A phenylalanine lies on a helix among glutamates and aspartates, offering a nonpolar foothold on a strongly acidic surface. It belongs to the target, a co-chaperone DjlA N-terminal domain-containing protein from the Bacteroidota/Chlorobiota group. The binder is a 69-residue minibinder with two helices. All structures and binding outcomes here are computed by a predictive model, not measured.

Target sequence: MEINQFTKDEKLALVGLIEHLLMADNVVSYEETEALRNVVSELGEHDYRSLIHDYKSIIENIDSFKQFLMNIERQEAREVIYGTLFEIAEADFFDENESELLDWLAKEWDLDISINKDETSI

Starting binder: SSAESRRFRRRIILILYYIARKAYRRRRKEILGRGGEDTEERLERLYRYFKRFFRILKSMMRDVLREEA

Co-folded model of the target and the binder:
């Protein structure tokens, strides 16, 4: 599944996550990362910037962004979005707050990649 | 099917990334907690070790994300 097959909401989720997690603390510059350049190329620069505008105009706080992300239901899109964030991220990893958001997202989106201590309460 | 195979491989790569990220962060926290004059050198060695592994995983994910059906 390719990004150009995403719905507008799926594209907004991808771009919003990139902006929130990767650009806000200057972990990644979109001009410096081939993976990010590929995302911008697939969306088109106009659409990419428009999606950033939409994200910033809709997202008042982390809770409203989480509510929006919960509405993304297509499992393959969830997987591609999460994999794309991983592809863009530098080797340095996300900080503690960003890691918490990514862990929450993996569980909320049922990605089945978090198998640690949480399985003790079956 | 080739679509199911791609989806399965994406999941495996994500699982490996998640495990490796947690291991790296745990080891980094342990080195920082211990302290000492060699802390920076130990952190640099840890980073180089995991950087190689993450580069492999990122390359695999890039290939899977760009595969045709």
């Amino acid at each position: 599944m390719e990004i150009n097959q995403f719905t507008k909401d799926e594209k907004l989720a991808l771009v919003g996550l990139i902006e929130h997690l990767l650009m806000a603390d200057n972990v990644v510059s979109y001009e410096e990362t081939e993976a990010l350049r590929n995302v911008v190329s697939e969306l088109g620069e106009h659409d990419y910037r428009s999606l950033i505008h939409d994200y910033k105009s809709i997202i008042e706080n982390i809770d409203s962004f989480k509510q929006f992300l919960m509405n993304i239901e297509r499992q393959e899109a969830r997987e591609v979005i999460y994999g794309t964030l991983f592809e863009i991220a530098e080797a340095d990893f996300f900080d503690e707050n960003e890691s918490e958001l990514l862990d929450w997202l993996a569980k909320e989106w049922d990605l089945d990649i978090s198998i640690n201590k949480d399985e003790t309460s079956i | 099917s080739s679509a199911e195979s791609r989806r399965f491989r994406r999941r495996i790569i994500l699982i490996l990334y998640y495990i490796a990220r947690k291991a790296y962060r745990r080891r980094r926290k342990e080195i920082l907690g211990r302290g000492g004059e060699d802390t920076e050198e130990r952190l640099e060695r840890l980073y180089r070790y995991f950087k190689r592994f993450f580069r492999i995983l990122k390359s695999m994910m890039r290939d899977v994300l760009r595969e045709e059906a």

That phenylalanine is target Phe86, initially touched by binder Tyr17 on the first helix and Leu57, Lys58 and Met61 on the second. Each step makes replacements in the working design, the best binder so far, and is judged against it.

The first step changes arginine 7 to glutamine, arginine 21 to tyrosine, leucine 65 to aspartate and arginine 66 to glutamate. Predicted affinity is lower. The arginines had paired with target Glu79, Asp103 and Glu87, respectively, and the leucine lay against target Val80. The variant has no reliable pose, perhaps because it trades positive charge for negative opposite an acidic surface.

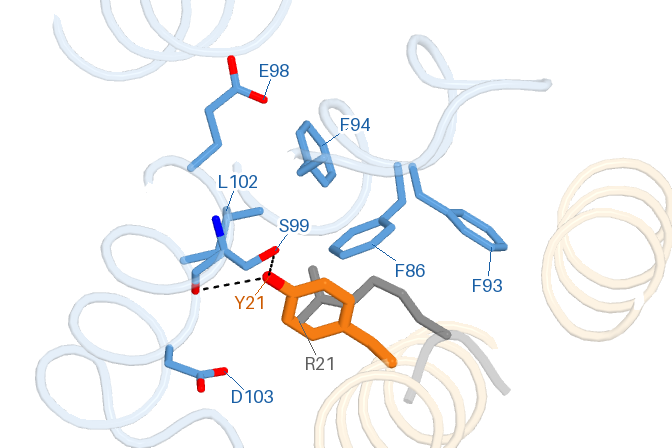
Arginine 21 to tyrosine near target Phe86 and Asp103, with the old side chain gray, the new one orange and target residues blue. These views use one predicted model apiece and draw its polar contacts as dashes; the text follows the consensus of the predictions, so the two can differ.

Changing arginine 21 to methionine and lysine 58 to phenylalanine is predicted to diminish binding. Binder Arg21 had paired with target Asp103, while Lys58 touched target Phe86 and Glu87 and hydrogen-bonded to the Ala89 backbone. Neither new side chain can supply those polar interactions, but without a dependable pose their separate effects are unknown.

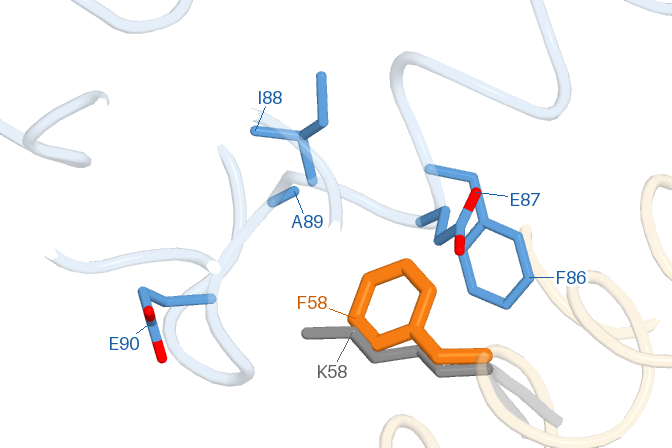
Lysine 58 to phenylalanine, overlaid on the earlier pose near target Phe86 and Ala89.

Next come lysine 58 to phenylalanine and leucine 65 to phenylalanine. The variant ranks worse. Rings now occupy the second-helix positions that faced target Phe86 and Val80. Their bulk may fit this arrangement poorly, though the pose is too uncertain to tell.

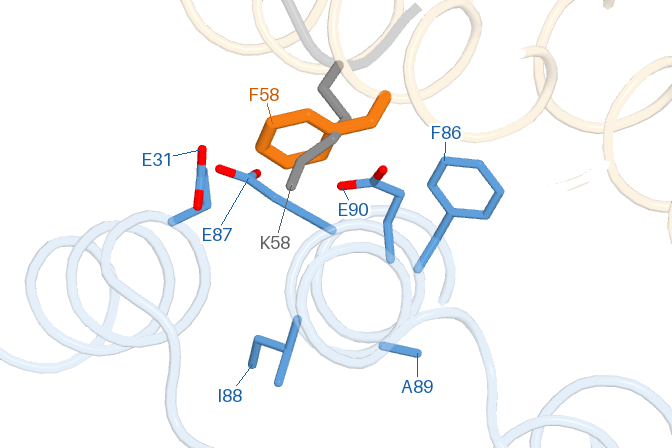
Lysine 58 to phenylalanine near target Phe86, Glu87 and Glu90.

Leucine 14 to alanine with lysine 22 to glutamate is disfavored by the calculation. Binder Leu14 had nestled against target Tyr82 and Ile113, and Lys22 formed a salt bridge with target Asp103. No clear pose emerges; lost nonpolar surface and repulsion from the aspartate are both plausible causes.

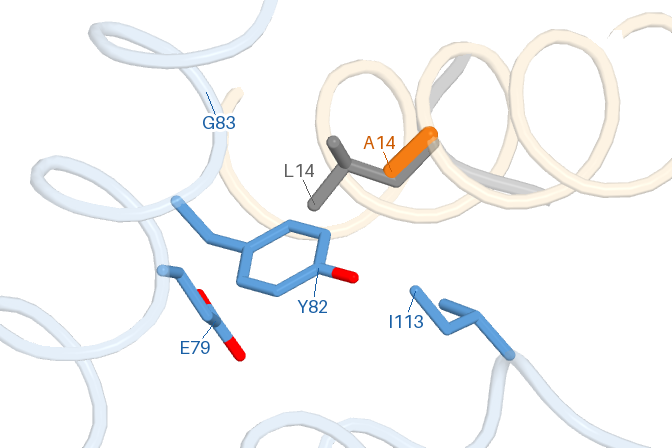
Leucine 14 to alanine, overlaid on the earlier pose near target Tyr82 and Ile113.

Arginine 10 to valine with arginine 11 to lysine is predicted to boost binding. Both first-helix arginines had paired with target Glu79, and Arg10 also with target Glu76. Now Val10 only grazes Glu79, Lys11 rests against target Asp112, and binder Lys51 gains a salt bridge to target Glu90. The original charge pairs thus appear dispensable, and both replacements enter the working design.

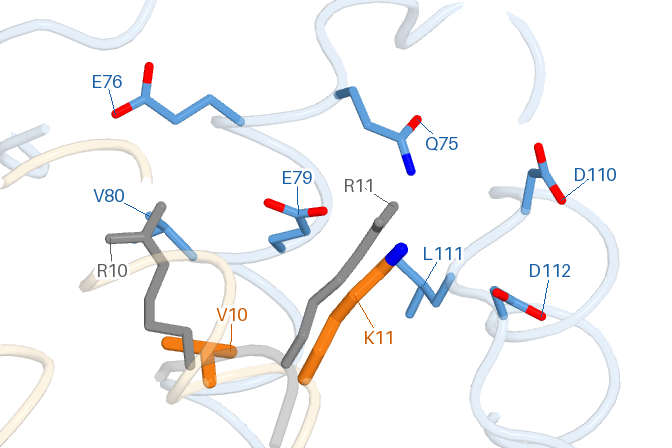
Arginine 10 to valine and arginine 11 to lysine near target Glu76, Glu79 and Asp112.

The next step changes isoleucine 12 to threonine, tyrosine 17 to leucine, tyrosine 47 to lysine and lysine 58 to phenylalanine. Predicted affinity is much higher. Binder position 12 has no steady contact before or after, and Leu17 inherits the contact with target Phe86. Lys47 lies on target Phe93, whereas the tyrosine only brushed Asp92. Phe58 gives up the hydrogen bond to target Ala89 but covers Phe86, Glu87 and Glu90.

The pose shifts, bringing binder Arg21 against target Phe86 and Ser99, while binder Tyr18 loses its hydrogen bonds. A smaller residue at 17 may make room for the ring at 58, which would fit that ring's earlier setbacks, but no replacement is isolated. All four are kept.

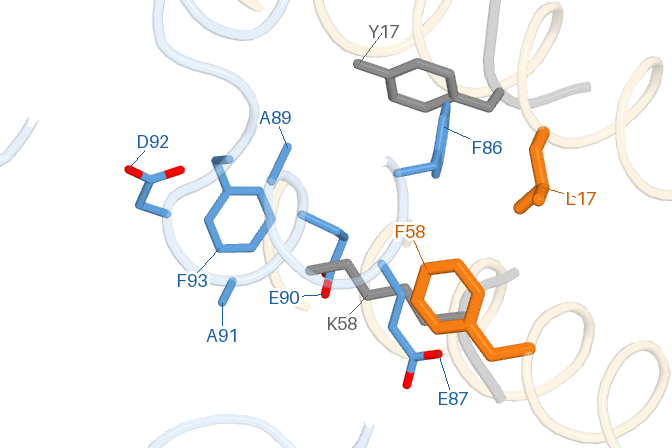
Lysine 58 to phenylalanine and tyrosine 17 to leucine around target Phe86 and Glu90.

With phenylalanine 54 to arginine and phenylalanine 58 to tyrosine, the design ranks far worse. Both binder rings had covered target Phe86 and Glu90, with Phe54 also reaching target Phe94. The model finds no convincing pose, suggesting that this patch needs nonpolar cover despite the surrounding acids.

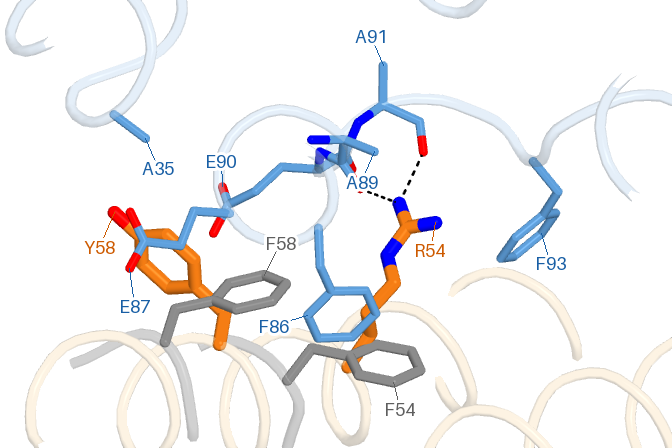
Phenylalanine 54 to arginine and phenylalanine 58 to tyrosine near target Phe86 and Glu90.

Leucine 17 to methionine with phenylalanine 58 to tyrosine lowers predicted affinity. Binder Met17 still touches target Phe86. Tyr58 hydrogen-bonds to target Glu87 and meets Gly83, but leaves Phe86 and Glu90. Binder Arg21 also leaves Phe86, and Arg62 loses its salt bridge to Glu87. The new polar contacts apparently do not repay these losses.

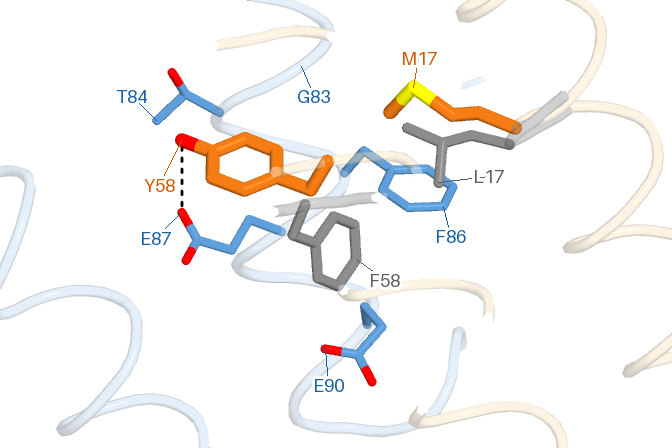
Phenylalanine 58 to tyrosine and leucine 17 to methionine near target Gly83, Phe86 and Glu87.

Arginine 21 to methionine with lysine 51 to arginine is favored by the calculation. Binder Met21 keeps the contacts with target Phe86, Phe94 and Leu102 while surrendering polar bonds to Ser99 and Asp103, and binder Tyr18 regains its hydrogen bond to Asp103. Arg51 preserves the contact with target Phe93 and the salt bridge to Glu90, adding a hydrogen bond to the Glu90 backbone.

Methionine probably suits the nonpolar neighbors it has in this pose, unlike those of the second step, although Arg51 may account for the gain. Both replacements join the working design.

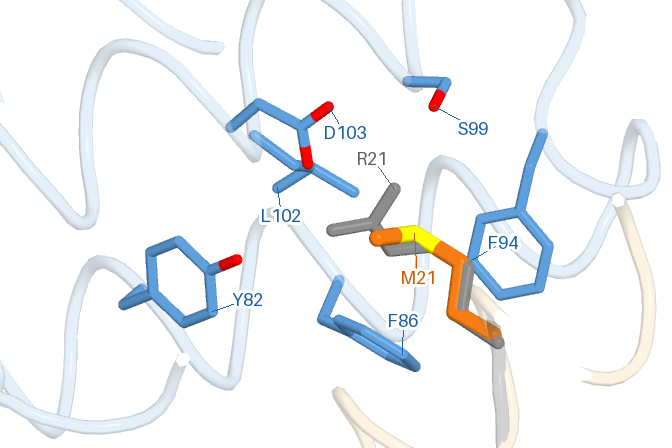
Arginine 21 to methionine among target Phe86, Phe94 and Leu102.

Another step changes arginine 7 to methionine, tyrosine 18 to leucine, lysine 47 to methionine and phenylalanine 54 to tyrosine. Predicted affinity falls sharply. Binder Arg7 and Lys47 had touched target Glu76 and Phe93, respectively. Leu18 cannot hydrogen-bond to target Asp103, and Tyr54 brings a hydroxyl to the position facing the target's phenylalanines. Any of these could matter, since no reliable pose remains.

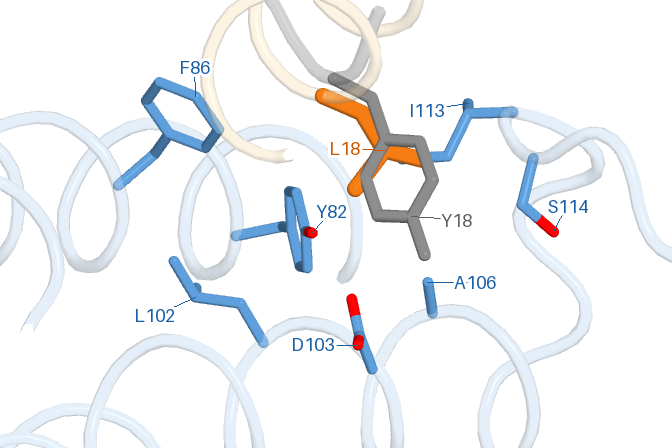
Tyrosine 18 to leucine, overlaid on the earlier pose near target Asp103 and Ile113.

Lysine 11 to tyrosine, methionine 21 to tyrosine, tyrosine 24 to glutamate and phenylalanine 54 to lysine together rank far worse. Binder Lys11 had formed a salt bridge with target Asp112, and the other three all touched target Phe94. Placing charges against that aromatic loop is a likely reason the model cannot settle on a pose.

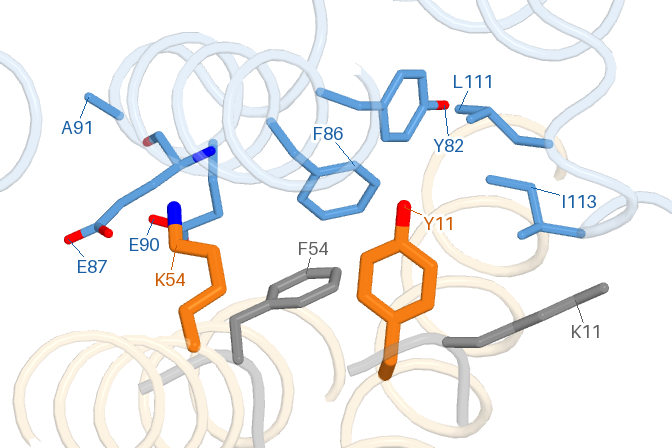
Phenylalanine 54 to lysine and lysine 11 to tyrosine, overlaid on the earlier pose near target Phe86 and Leu111.

Leucine 14 to phenylalanine with leucine 65 to arginine is predicted to diminish binding greatly. Binder Phe14 retains target Glu79 and adds Tyr82 and Ile113. Arg65 stays on target Val80, though a backbone hydrogen bond to target Met1 now comes from binder Glu68 instead. These contacts do not explain so large a drop.

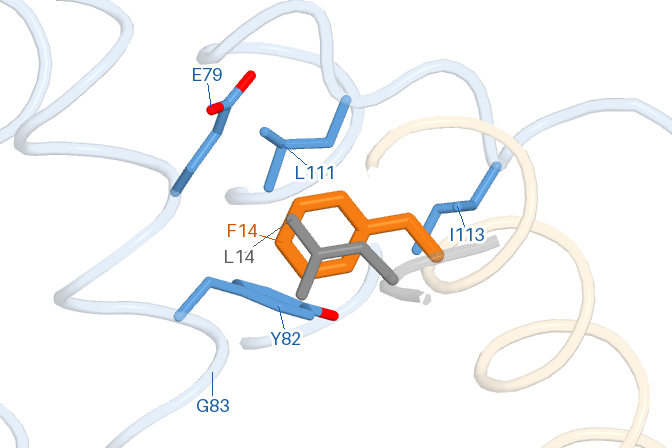
Leucine 14 to phenylalanine near target Glu79, Tyr82 and Ile113.

The calculation strongly disfavors leucine 14 to aspartate, leucine 17 to alanine, phenylalanine 54 to valine and arginine 66 to phenylalanine. Binder Arg66 had scarcely reached target Glu2, so the others are likelier causes. Asp14 puts an acid where leucine met target Glu79, while Ala17 and Val54 shrink the cover over target Phe86. The pose becomes uncertain.

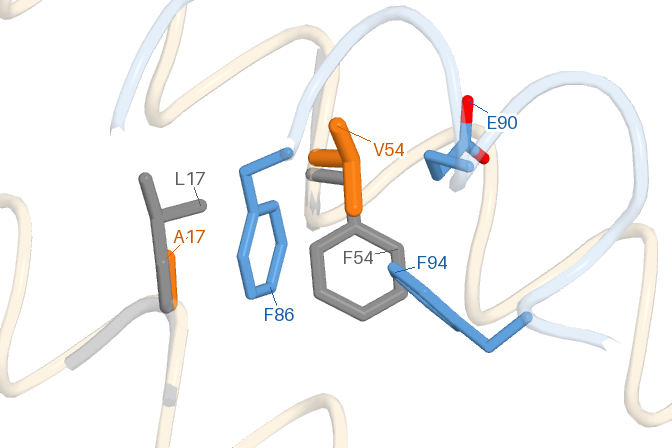
Phenylalanine 54 to valine and leucine 17 to alanine, overlaid on the earlier pose near target Phe86 and Phe94.

For lysine 11 to arginine, leucine 14 to phenylalanine, tyrosine 18 to arginine and methionine 21 to alanine, predicted affinity is much lower. The old first-helix residues spanned target Asp112, Glu79, Ile113 and Leu102. Arg11 conserves charge, but Phe14 adds bulk, Arg18 removes a ring and Ala21 offers little packing. With no trustworthy pose, the cause stays unresolved.

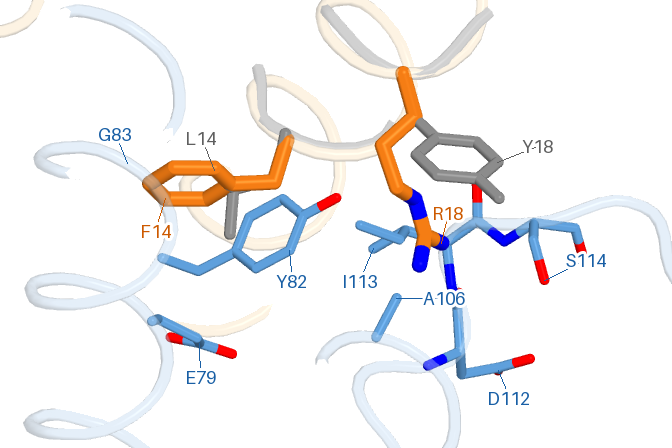
Tyrosine 18 to arginine and leucine 14 to phenylalanine, overlaid on the earlier pose near target Tyr82 and Ile113.

A variant with arginine 7 to lysine, arginine 55 to glutamine, phenylalanine 58 to leucine and arginine 66 to glutamine ranks far worse. Binder Arg7 and Arg66 had met target Glu76 and, marginally, Glu2. Gln55 cannot reproduce the salt bridges to target Glu87 and Glu90, and Leu58 offers target Phe86 less surface. These two losses may explain the lack of a clear pose.

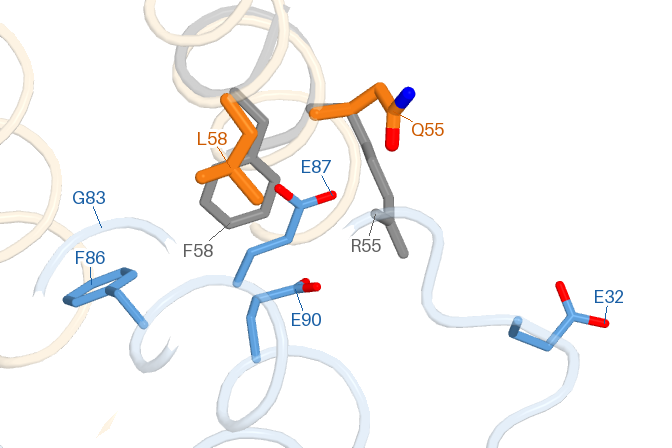
Phenylalanine 58 to leucine and arginine 55 to glutamine, overlaid on the earlier pose near target Phe86, Glu87 and Glu90.

Isoleucine 15 to serine with tyrosine 18 to leucine is strongly disfavored by the calculation. Both new side chains still touch target Ile113, but binder Leu18 loses Ser114 and all contact with Asp103, including the hydrogen bond. Tyrosine's reach and hydroxyl appear valuable, although the smaller, polar Ser15 may share responsibility.

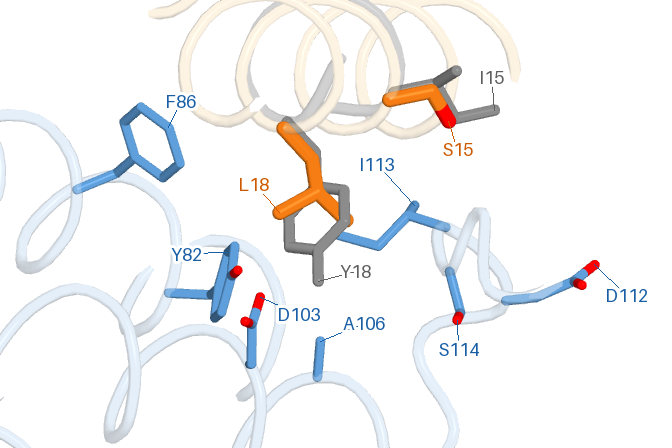
Tyrosine 18 to leucine and isoleucine 15 to serine near target Asp103, Ile113 and Ser114.

The best design comes from the ninth step and carries Val10, Lys11, Thr12, Leu17, Met21, Lys47, Arg51 and Phe58. It ranks far better than the start, with a confidently predicted interface.

Final binder: SSAESRRFRVKTILILLYIAMKAYRRRRKEILGRGGEDTEERLERLKRYFRRFFRILFSMMRDVLREEA

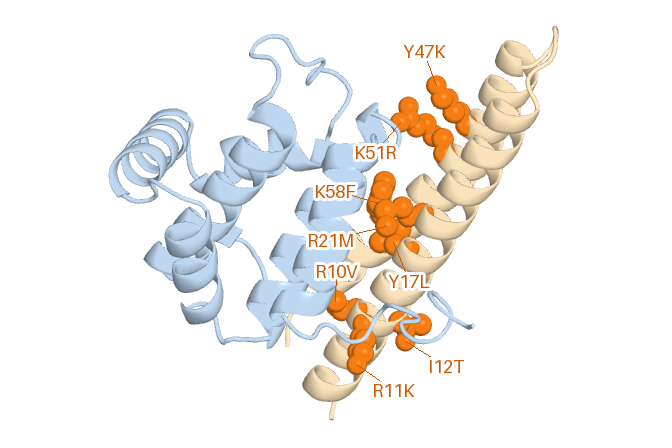
The final complex, with the target pale blue, the binder pale orange and side chains that differ from the start as orange spheres.

For this target, the predictions favor a nonpolar center bordered by positive charge. Binder Leu17, Met21, Phe54 and Phe58 surround target Phe86, while Tyr24 and Lys47 extend the cover along the loop holding target Phe93 and Phe94. On the first helix, Leu14 lies against target Glu79, and Ile15 and Tyr18 against target Ile113, with the tyrosine also hydrogen-bonding to Asp103. At the border, binder Lys11 pairs with target Asp112 and Lys22 with Asp103, while Arg51, Arg55 and Arg62 engage target Glu90, Glu87 and Glu34.

The calculations disfavor variants that add acids at the interface, put charge or a hydroxyl at binder position 54, replace Tyr18 or the newly introduced Phe58, shrink the central side chains, or place phenylalanine at 14. Because replacements come in groups, these preferences are inferences, and they depend on context: Met21 and Phe58 appear in poorly ranked variants before becoming part of the best one.